Side-chain changes in a nanobody against a PAAR motif protein

The target is a PAAR motif protein from Burkholderiaceae, and the sequence used here may represent a single domain of it.

Target sequence: MNRALIKQWDRTTVGGIVTEGVEDMEHEGTRLSFLYAKVSCPVCKTEGIIAPSGARSDDDFMMMNQRPALEFDICECKCEPKPLVLASQHDMTM

Starting nanobody (VHH) sequence: QVQLQESGGGLVQPGGSLRLSCAASGFTFSDDYMYWVRQAPEKGLEWVSTIYEDGDETYYADSVKGRFTVSRDNAKNTLYLQMNSLKPEDAAQYYCAKVEFDSSGGITYYRGQGTQVTVSS

Computed backbone of the complex, before any changes:
Amino acid sequence: MNRALIKQWDRTTVGGIVTEGVEDMEHEGTRLSFLYAKVSCPVCKTEGIIAPSGARSDDDFMMMNQRPALEFDICECKCEPKPLVLASQHDMTM
Amino acid sequence: QVQLQESGGGLVQPGGSLRLSCAASGFTFSDDYMYWVRQAPEKGLEWVSTIYEDGDETYYADSVKGRFTVSRDNAKNTLYLQMNSLKPEDAAQYYCAKVEFDSSGGITYYRGQGTQVTVSS
């Protein structure tokens, strides 16, 4: 149930990088990221997006009209199997 | 019951080597990819390496590429991380980890208690 929020610059399981975050929500000076934020994937060399995975408790929660990205969300790029996004912090969870 | 137990950490000098092990039980180890993460006291959790189930595909964070090698022995249900040319910035608690998805969309992540790597002159 408790899944950590993803920050801008967090990594995927193949070294991808989350490149977008919301402007006014941060953890220790780094912006929180959101569903459908862009991910730069070095393996398939495409730009993916963060897609939701698993059961979520954030249906009504918004950050600047964006739903939060959560740990183990999927990077929708051309890799198979799809990489997972990994959180760098576990203070902020939902 | 899934269990992961890391071992092999210790104190080494810069430039030294260690091999970490992760003993796995309670699941079909050969069906899952595994990854290593680490955490230094002042830092968040950092992805280090991923290995796919047959060991043929491996991925590394840029900070360890060329120095660390992940491997697995599926007959022994054991994951390894060979760490060479260790630097002070590699000092951290190291964890092996996996994620499970069920058919209902449930997510469970597992990691062990970790093993400490300390690099000091």

The site on the target combines hydrophobic strand residues (Phe72, Leu84, Leu86) with loop residues such as Thr13, Val14, Val43, Pro81 and Ser88. In the starting design, the binder's CDR1, CDR2 and framework Trp47 gather around target Thr13, while CDR3 covers target Phe72 and Leu84 and extends to Ser53, Gly54 and Ala55. Residues are numbered sequentially along each chain, not by an antibody scheme. Nothing was measured at the bench: all structures and outcomes are computed.

1. F101E ranks lower than the starting design, which remains the current lead. In CDR3, Phe101 rests against target Ser53 and Leu84, whereas the glutamate mutant has no reliably predicted binding position. A charge beside a leucine may be costly, because it would lose water without gaining a partner.

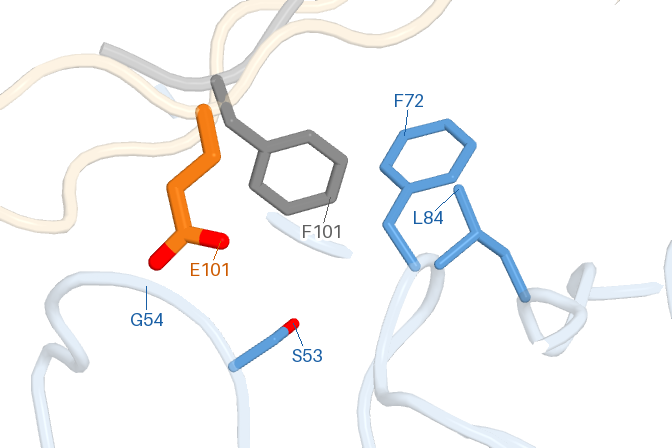
F101E is shown with target Ser53, Gly54, Phe72 and Leu84, with the old side chain in gray, the new one in orange and target residues in blue. Only one of the repeated predictions is pictured each time, with dashes for its possible hydrogen bonds; the description keeps to bonds found in a majority of the models.

2. Y59D is predicted to weaken binding. The ring of Tyr59, in CDR2, lies against target Val14 and Val43, and with aspartate the modelled complex becomes uncertain. A short, charged side chain is probably a poor cover for two valines.

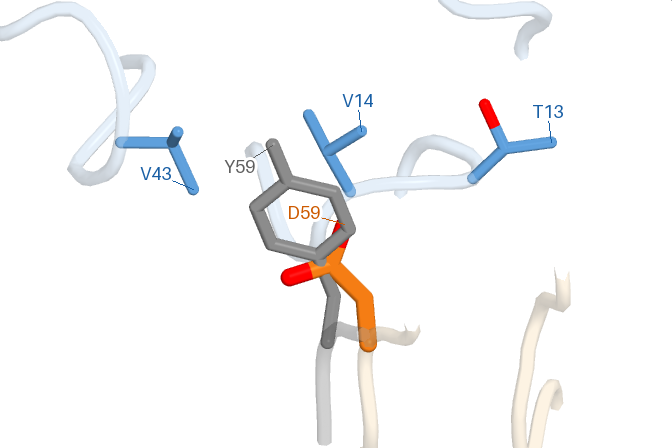
Y59D is shown beside target Thr13, Val14 and Val43.

3. G105V ranks below the current lead. Gly105 in CDR3 forms a main-chain hydrogen bond with target Ala55, and the valine mutant cannot be placed on the target with confidence. Glycine may allow a loop shape that larger residues resist.

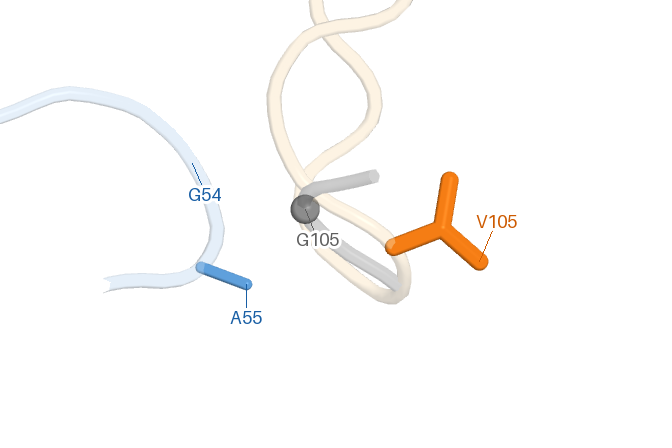
G105V appears with target Gly54 and Ala55.

4. Y109E ranks far higher and becomes the current lead. This CDR3 position touches target Phe72 both before and after the mutation. Glutamate may keep its methylene groups against the ring while exposing its charge to water, but the unchanged contact does not explain so large a gain.

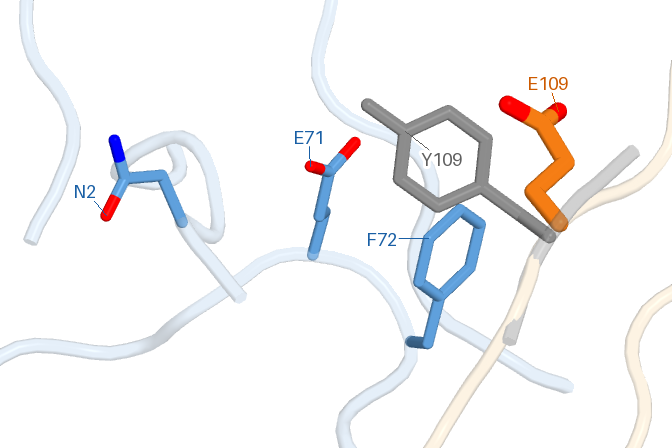
Y109E is drawn with target Asn2, Glu71 and Phe72.

5. Y59L is predicted to be highly damaging. Leucine only grazes target Val14 and Val43, which tyrosine covers. Binder Tyr52 also loses target Pro81, although binder Tyr33 gains a hydrogen bond to target Thr13. Hydrophobicity alone seems insufficient at position 59, where the reach and breadth of the ring probably matter.

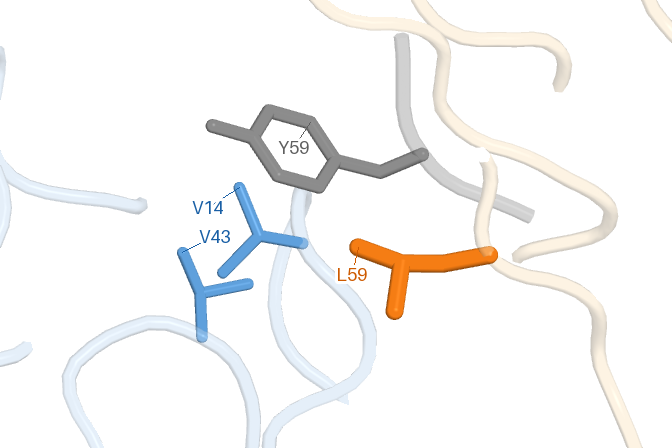
Y59L is shown with target Val14 and Val43.

6. E109M ranks far below the current lead. Glu109 lies against target Phe72, while the methionine mutant yields no dependable complex. Methionine usually suits an aromatic neighbour, so the result suggests that glutamate supplies something beyond nonpolar contact.

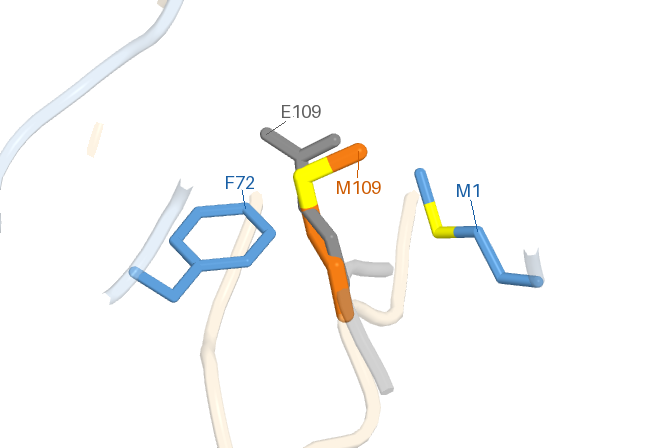
E109M appears beside target Met1 and Phe72.

7. T50R/F101S is predicted to weaken binding greatly. In the lead, Thr50 of CDR2 hydrogen-bonds to the backbone of target Thr13, and Phe101 meets target Ser53 and Leu84. The mutant's placement is uncertain. Arginine may be too long for the space threonine occupies, but this pair cannot separate the two effects.

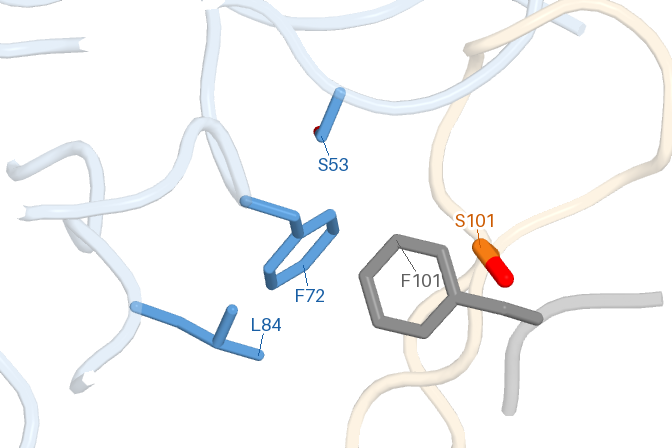
F101S is shown with target Ser53, Phe72 and Leu84, with the mutant superimposed on the earlier design's position.

8. S104G/I107L, a pair in CDR3, ranks much lower. Ser104 brushes target Ala55, and glycine makes no lasting contact. Ile107 sits against target Ser53, Gly54 and Phe72; leucine keeps Phe72 but exchanges the others for target Arg3. A looser loop, the altered branching or both could be responsible.

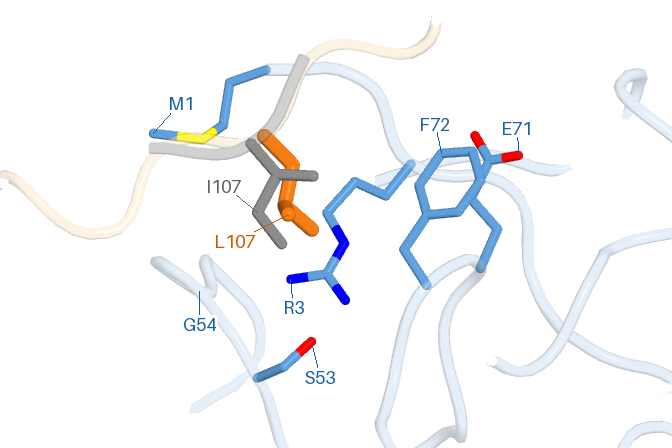
I107L is drawn among target residues including Arg3, Ser53, Gly54 and Phe72.

9. Y59N is predicted to be severely damaging. No reliable arrangement replaces the one in which tyrosine covers target Val14 and Val43. Since neutral asparagine fails along with aspartate and leucine, loss of the large ring is a likelier common cause than charge.

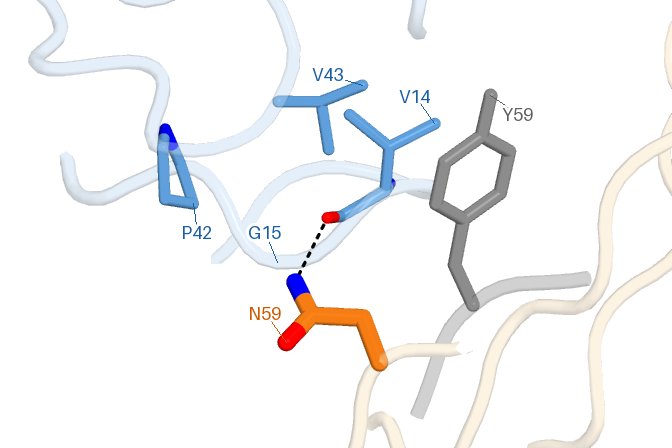
Y59N is shown with target Val14, Gly15, Pro42 and Val43.

10. G105H ranks far lower than the current lead. The main-chain bond to target Ala55 disappears, histidine finds no stable partner, and the binder shifts. Binder Ile107 gains target Leu84, but binder Tyr35 and Tyr52 leave target Leu86 and Pro81, respectively, and binder Leu45 loses its backbone bond to target Ser88. As with valine, a side chain here may distort the loop.

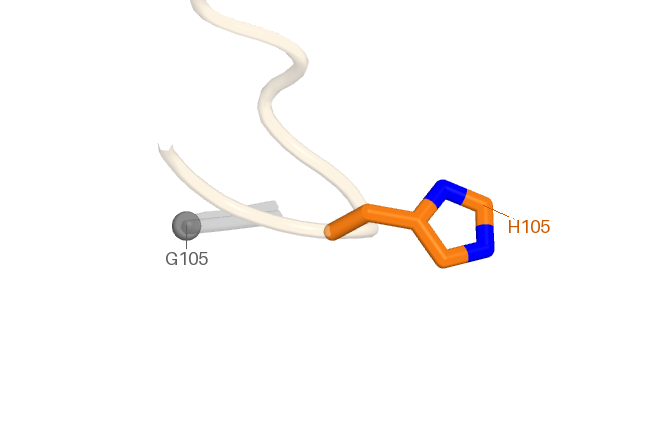
G105H is shown with the old binder superimposed on the new position and no target residue near enough to draw.

11. Y33W/I107G is predicted to weaken binding sharply. Tyr33 in CDR1 contacts target Thr13 and Pro81, and Ile107 contacts target Ser53, Gly54 and Phe72. The mutant has no well-defined binding mode. Tryptophan could crowd its neighbours and glycine could leave a gap, but neither change is tested alone.

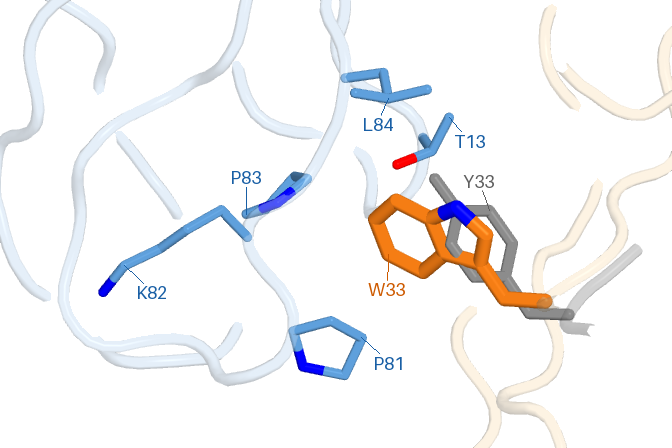
Y33W appears with target Thr13, Pro81, Lys82, Pro83 and Leu84.

12. G106Y ranks lower. Gly106 in CDR3 has no persistent contact with the target, whereas tyrosine reaches target Ala55. The added contact does not account for the decline, which may instead reflect a loss of backbone freedom.

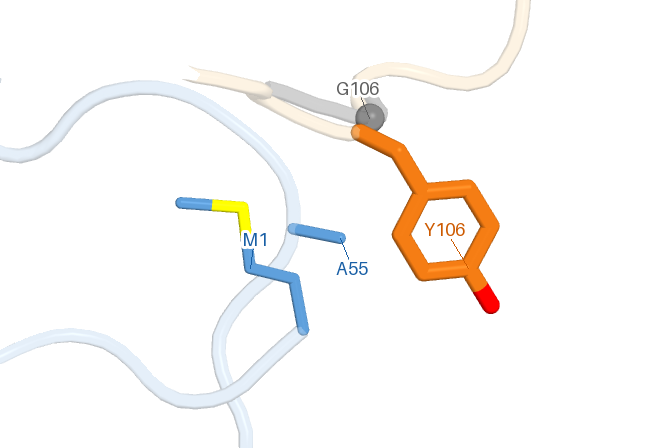
G106Y is drawn beside target Met1 and Ala55.

13. Y52F/F101S ranks higher, and both mutations join Y109E in the current lead. The binder shifts, and CDR2 residue 52, now without its hydroxyl, moves from target Pro81 to Val14 and Val43. Residue 101 gives up target Ser53 and Leu84 and only skims Pro81. Binder Tyr33 gains a hydrogen bond to target Thr13 and a contact with Val14. The backbone bond to target Ser88 passes from binder Leu45 to Gly44, and binder Tyr35 and Trp47 leave target Leu86. Phenylalanine plausibly suits the valines, but the gain cannot be assigned to either mutation.

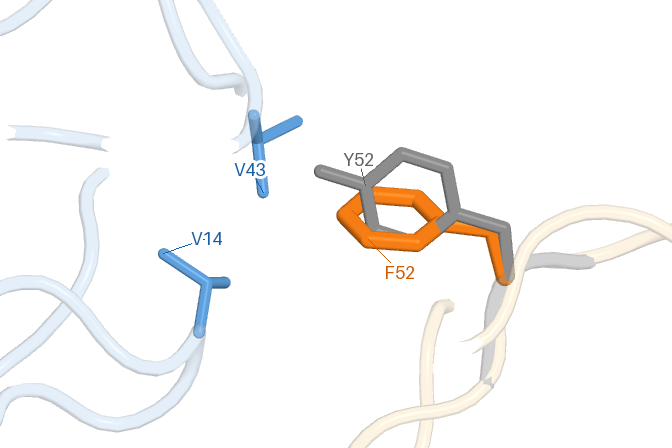
Y52F is shown with target Val14 and Val43, with the old binder superimposed on the new position.

14. F52D is predicted to be very damaging. Aspartate keeps neither of phenylalanine's contacts with target Val14 and Val43, and binder Tyr33 loses its packing against target Thr13. The valines offer a carboxylate nothing to pair with, which probably explains the result.

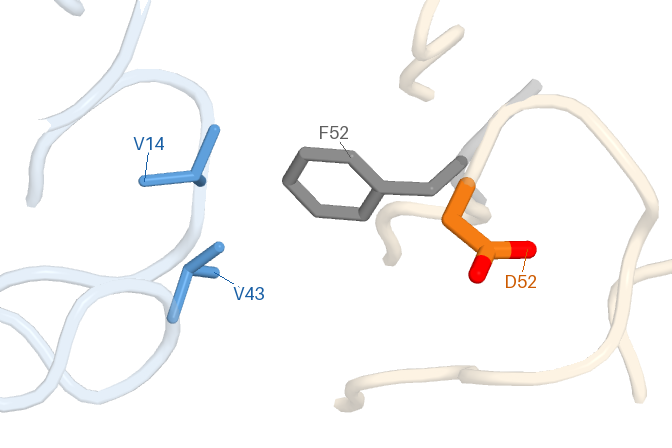
F52D appears beside target Val14 and Val43.

15. E109L ranks far lower. Glu109 still meets target Phe72 in the shifted lead, and the leucine mutant cannot be positioned reliably. Glutamate has now outranked tyrosine, methionine and leucine, suggesting that its charge or polarity matters, although no charged partner is evident.

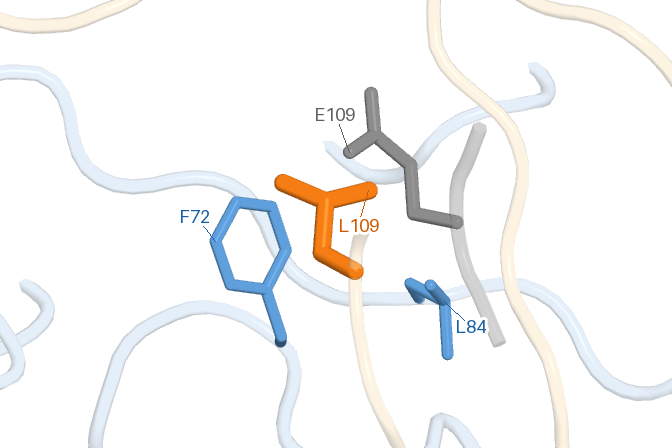
E109L is drawn with target Phe72 and Leu84.

16. T50S/S101Y is predicted to weaken binding substantially. Thr50 bonds to the backbone of target Thr13 and touches Val14, while Ser101 only just reaches target Pro81. The mutant's geometry is unresolved. Serine at 50 lacks a methyl group that may pack against the valine, and tyrosine at 101 may be too bulky for the shifted interface; either could be the cause.

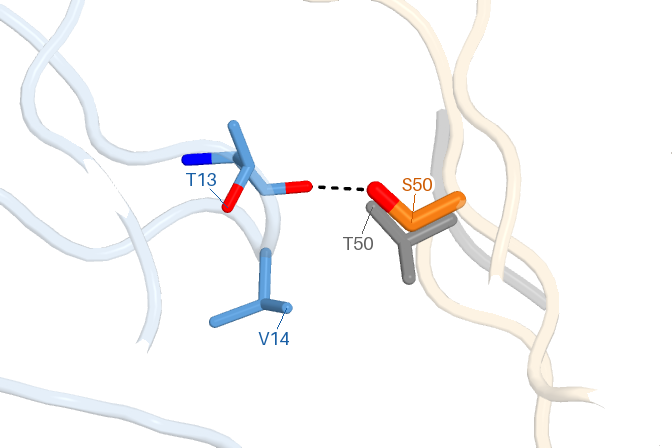
T50S is shown with target Thr13 and Val14.

17. F52L is predicted to be advantageous and is carried into the current lead. Leucine retains target Val43 but not phenylalanine's contact with Val14, so the contacts alone do not explain the improvement. A smaller hydrophobic side chain may simply fit with less strain.

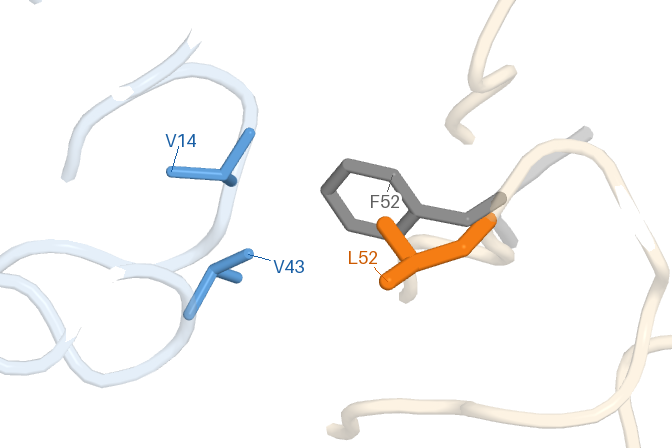
F52L appears with target Val14 and Val43.

18. Y59G/V99I ranks much lower than the current lead. Glycine loses Tyr59's contacts, now with target Pro42 and Val43. In CDR3, isoleucine keeps Val99's partners, target Pro81 and Leu84, and adds Thr13 and Pro83. Binder Gly44 loses its bond to target Ser88. The earlier mutants at 59 make the missing ring the likelier cause, though the effect of V99I alone is unknown.

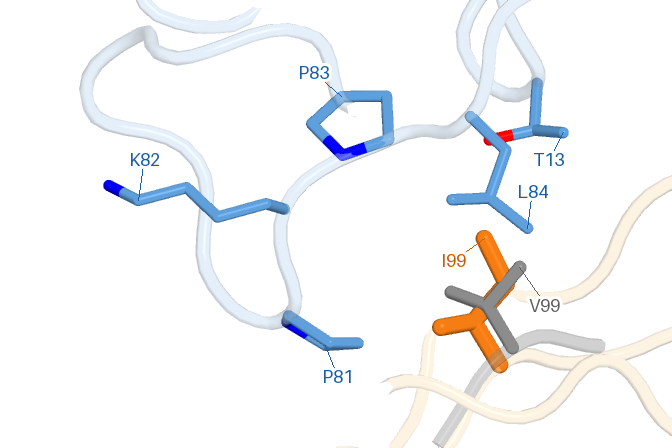
V99I is drawn with target Thr13, Pro81, Lys82, Pro83 and Leu84.

19. Y33F/T50L is predicted to be strongly damaging. Binder Tyr33 and Thr50 both hydrogen-bond to target Thr13 and touch Val14, and Tyr33 also lies against Thr13 and Pro81. The mutant gives no trustworthy complex. Removing both hydroxyls probably costs those hydrogen bonds, although leucine's bulk may contribute and the two mutations cannot be judged separately.

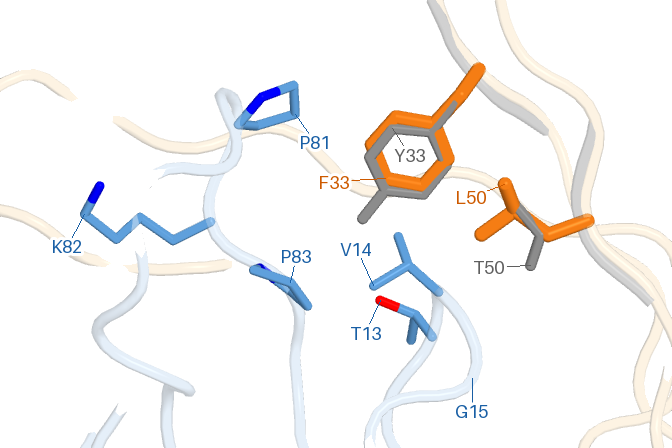
Y33F/T50L is shown with target residues including Thr13, Val14 and Pro81, with the mutant superimposed on the earlier design's position.

The best design overall is mutant 17, which carries Y52L/F101S/Y109E relative to the start. It ranks far higher than the starting design, and its interface is predicted with confidence.

Final sequence: QVQLQESGGGLVQPGGSLRLSCAASGFTFSDDYMYWVRQAPEKGLEWVSTILEDGDETYYADSVKGRFTVSRDNAKNTLYLQMNSLKPEDAAQYYCAKVESDSSGGITEYRGQGTQVTVSS

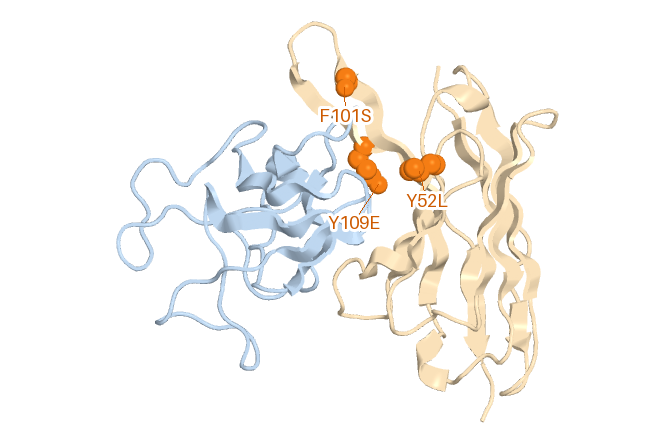
The whole final complex is shown with the target in pale blue, the binder in pale orange and the side chains that differ from the start as orange spheres.

The predictions favor a binder that surrounds target Thr13 and Val14 with both hydrogen bonds and nonpolar surface. Binder Tyr33 and Thr50 supply the hydroxyls, with the rings of Tyr35 and Trp47 alongside. Near target Pro42 and Val43, the preference is for tyrosine at binder position 59 and a hydrophobic residue at 52, where leucine does best among those tried. Beside target Phe72, glutamate is strongly favored at 109, for reasons the contacts leave open.

The rest of the modelled interface is less directly tested. Aliphatic Val99 and Ile107 of the binder together cover target Ile74, Pro81, Lys82 and Leu84, and framework Gly44 and Leu45 make backbone bonds to target Ser88 and Ala87. A small serine is accommodated at 101, at least when residue 52 also changes.

The predictions argue against aspartate beside the target's valines, smaller side chains at 59, hydrophobic replacements for Glu109, and removing the hydroxyls at 33 and 50 together. They also favor keeping glycine at 105 and 106, though both were tested only before the lead shifted. Extra contact is not in itself a reason to keep a mutation: Tyr106 adds contact and ranks lower, while Leu52 gives some up and ranks higher.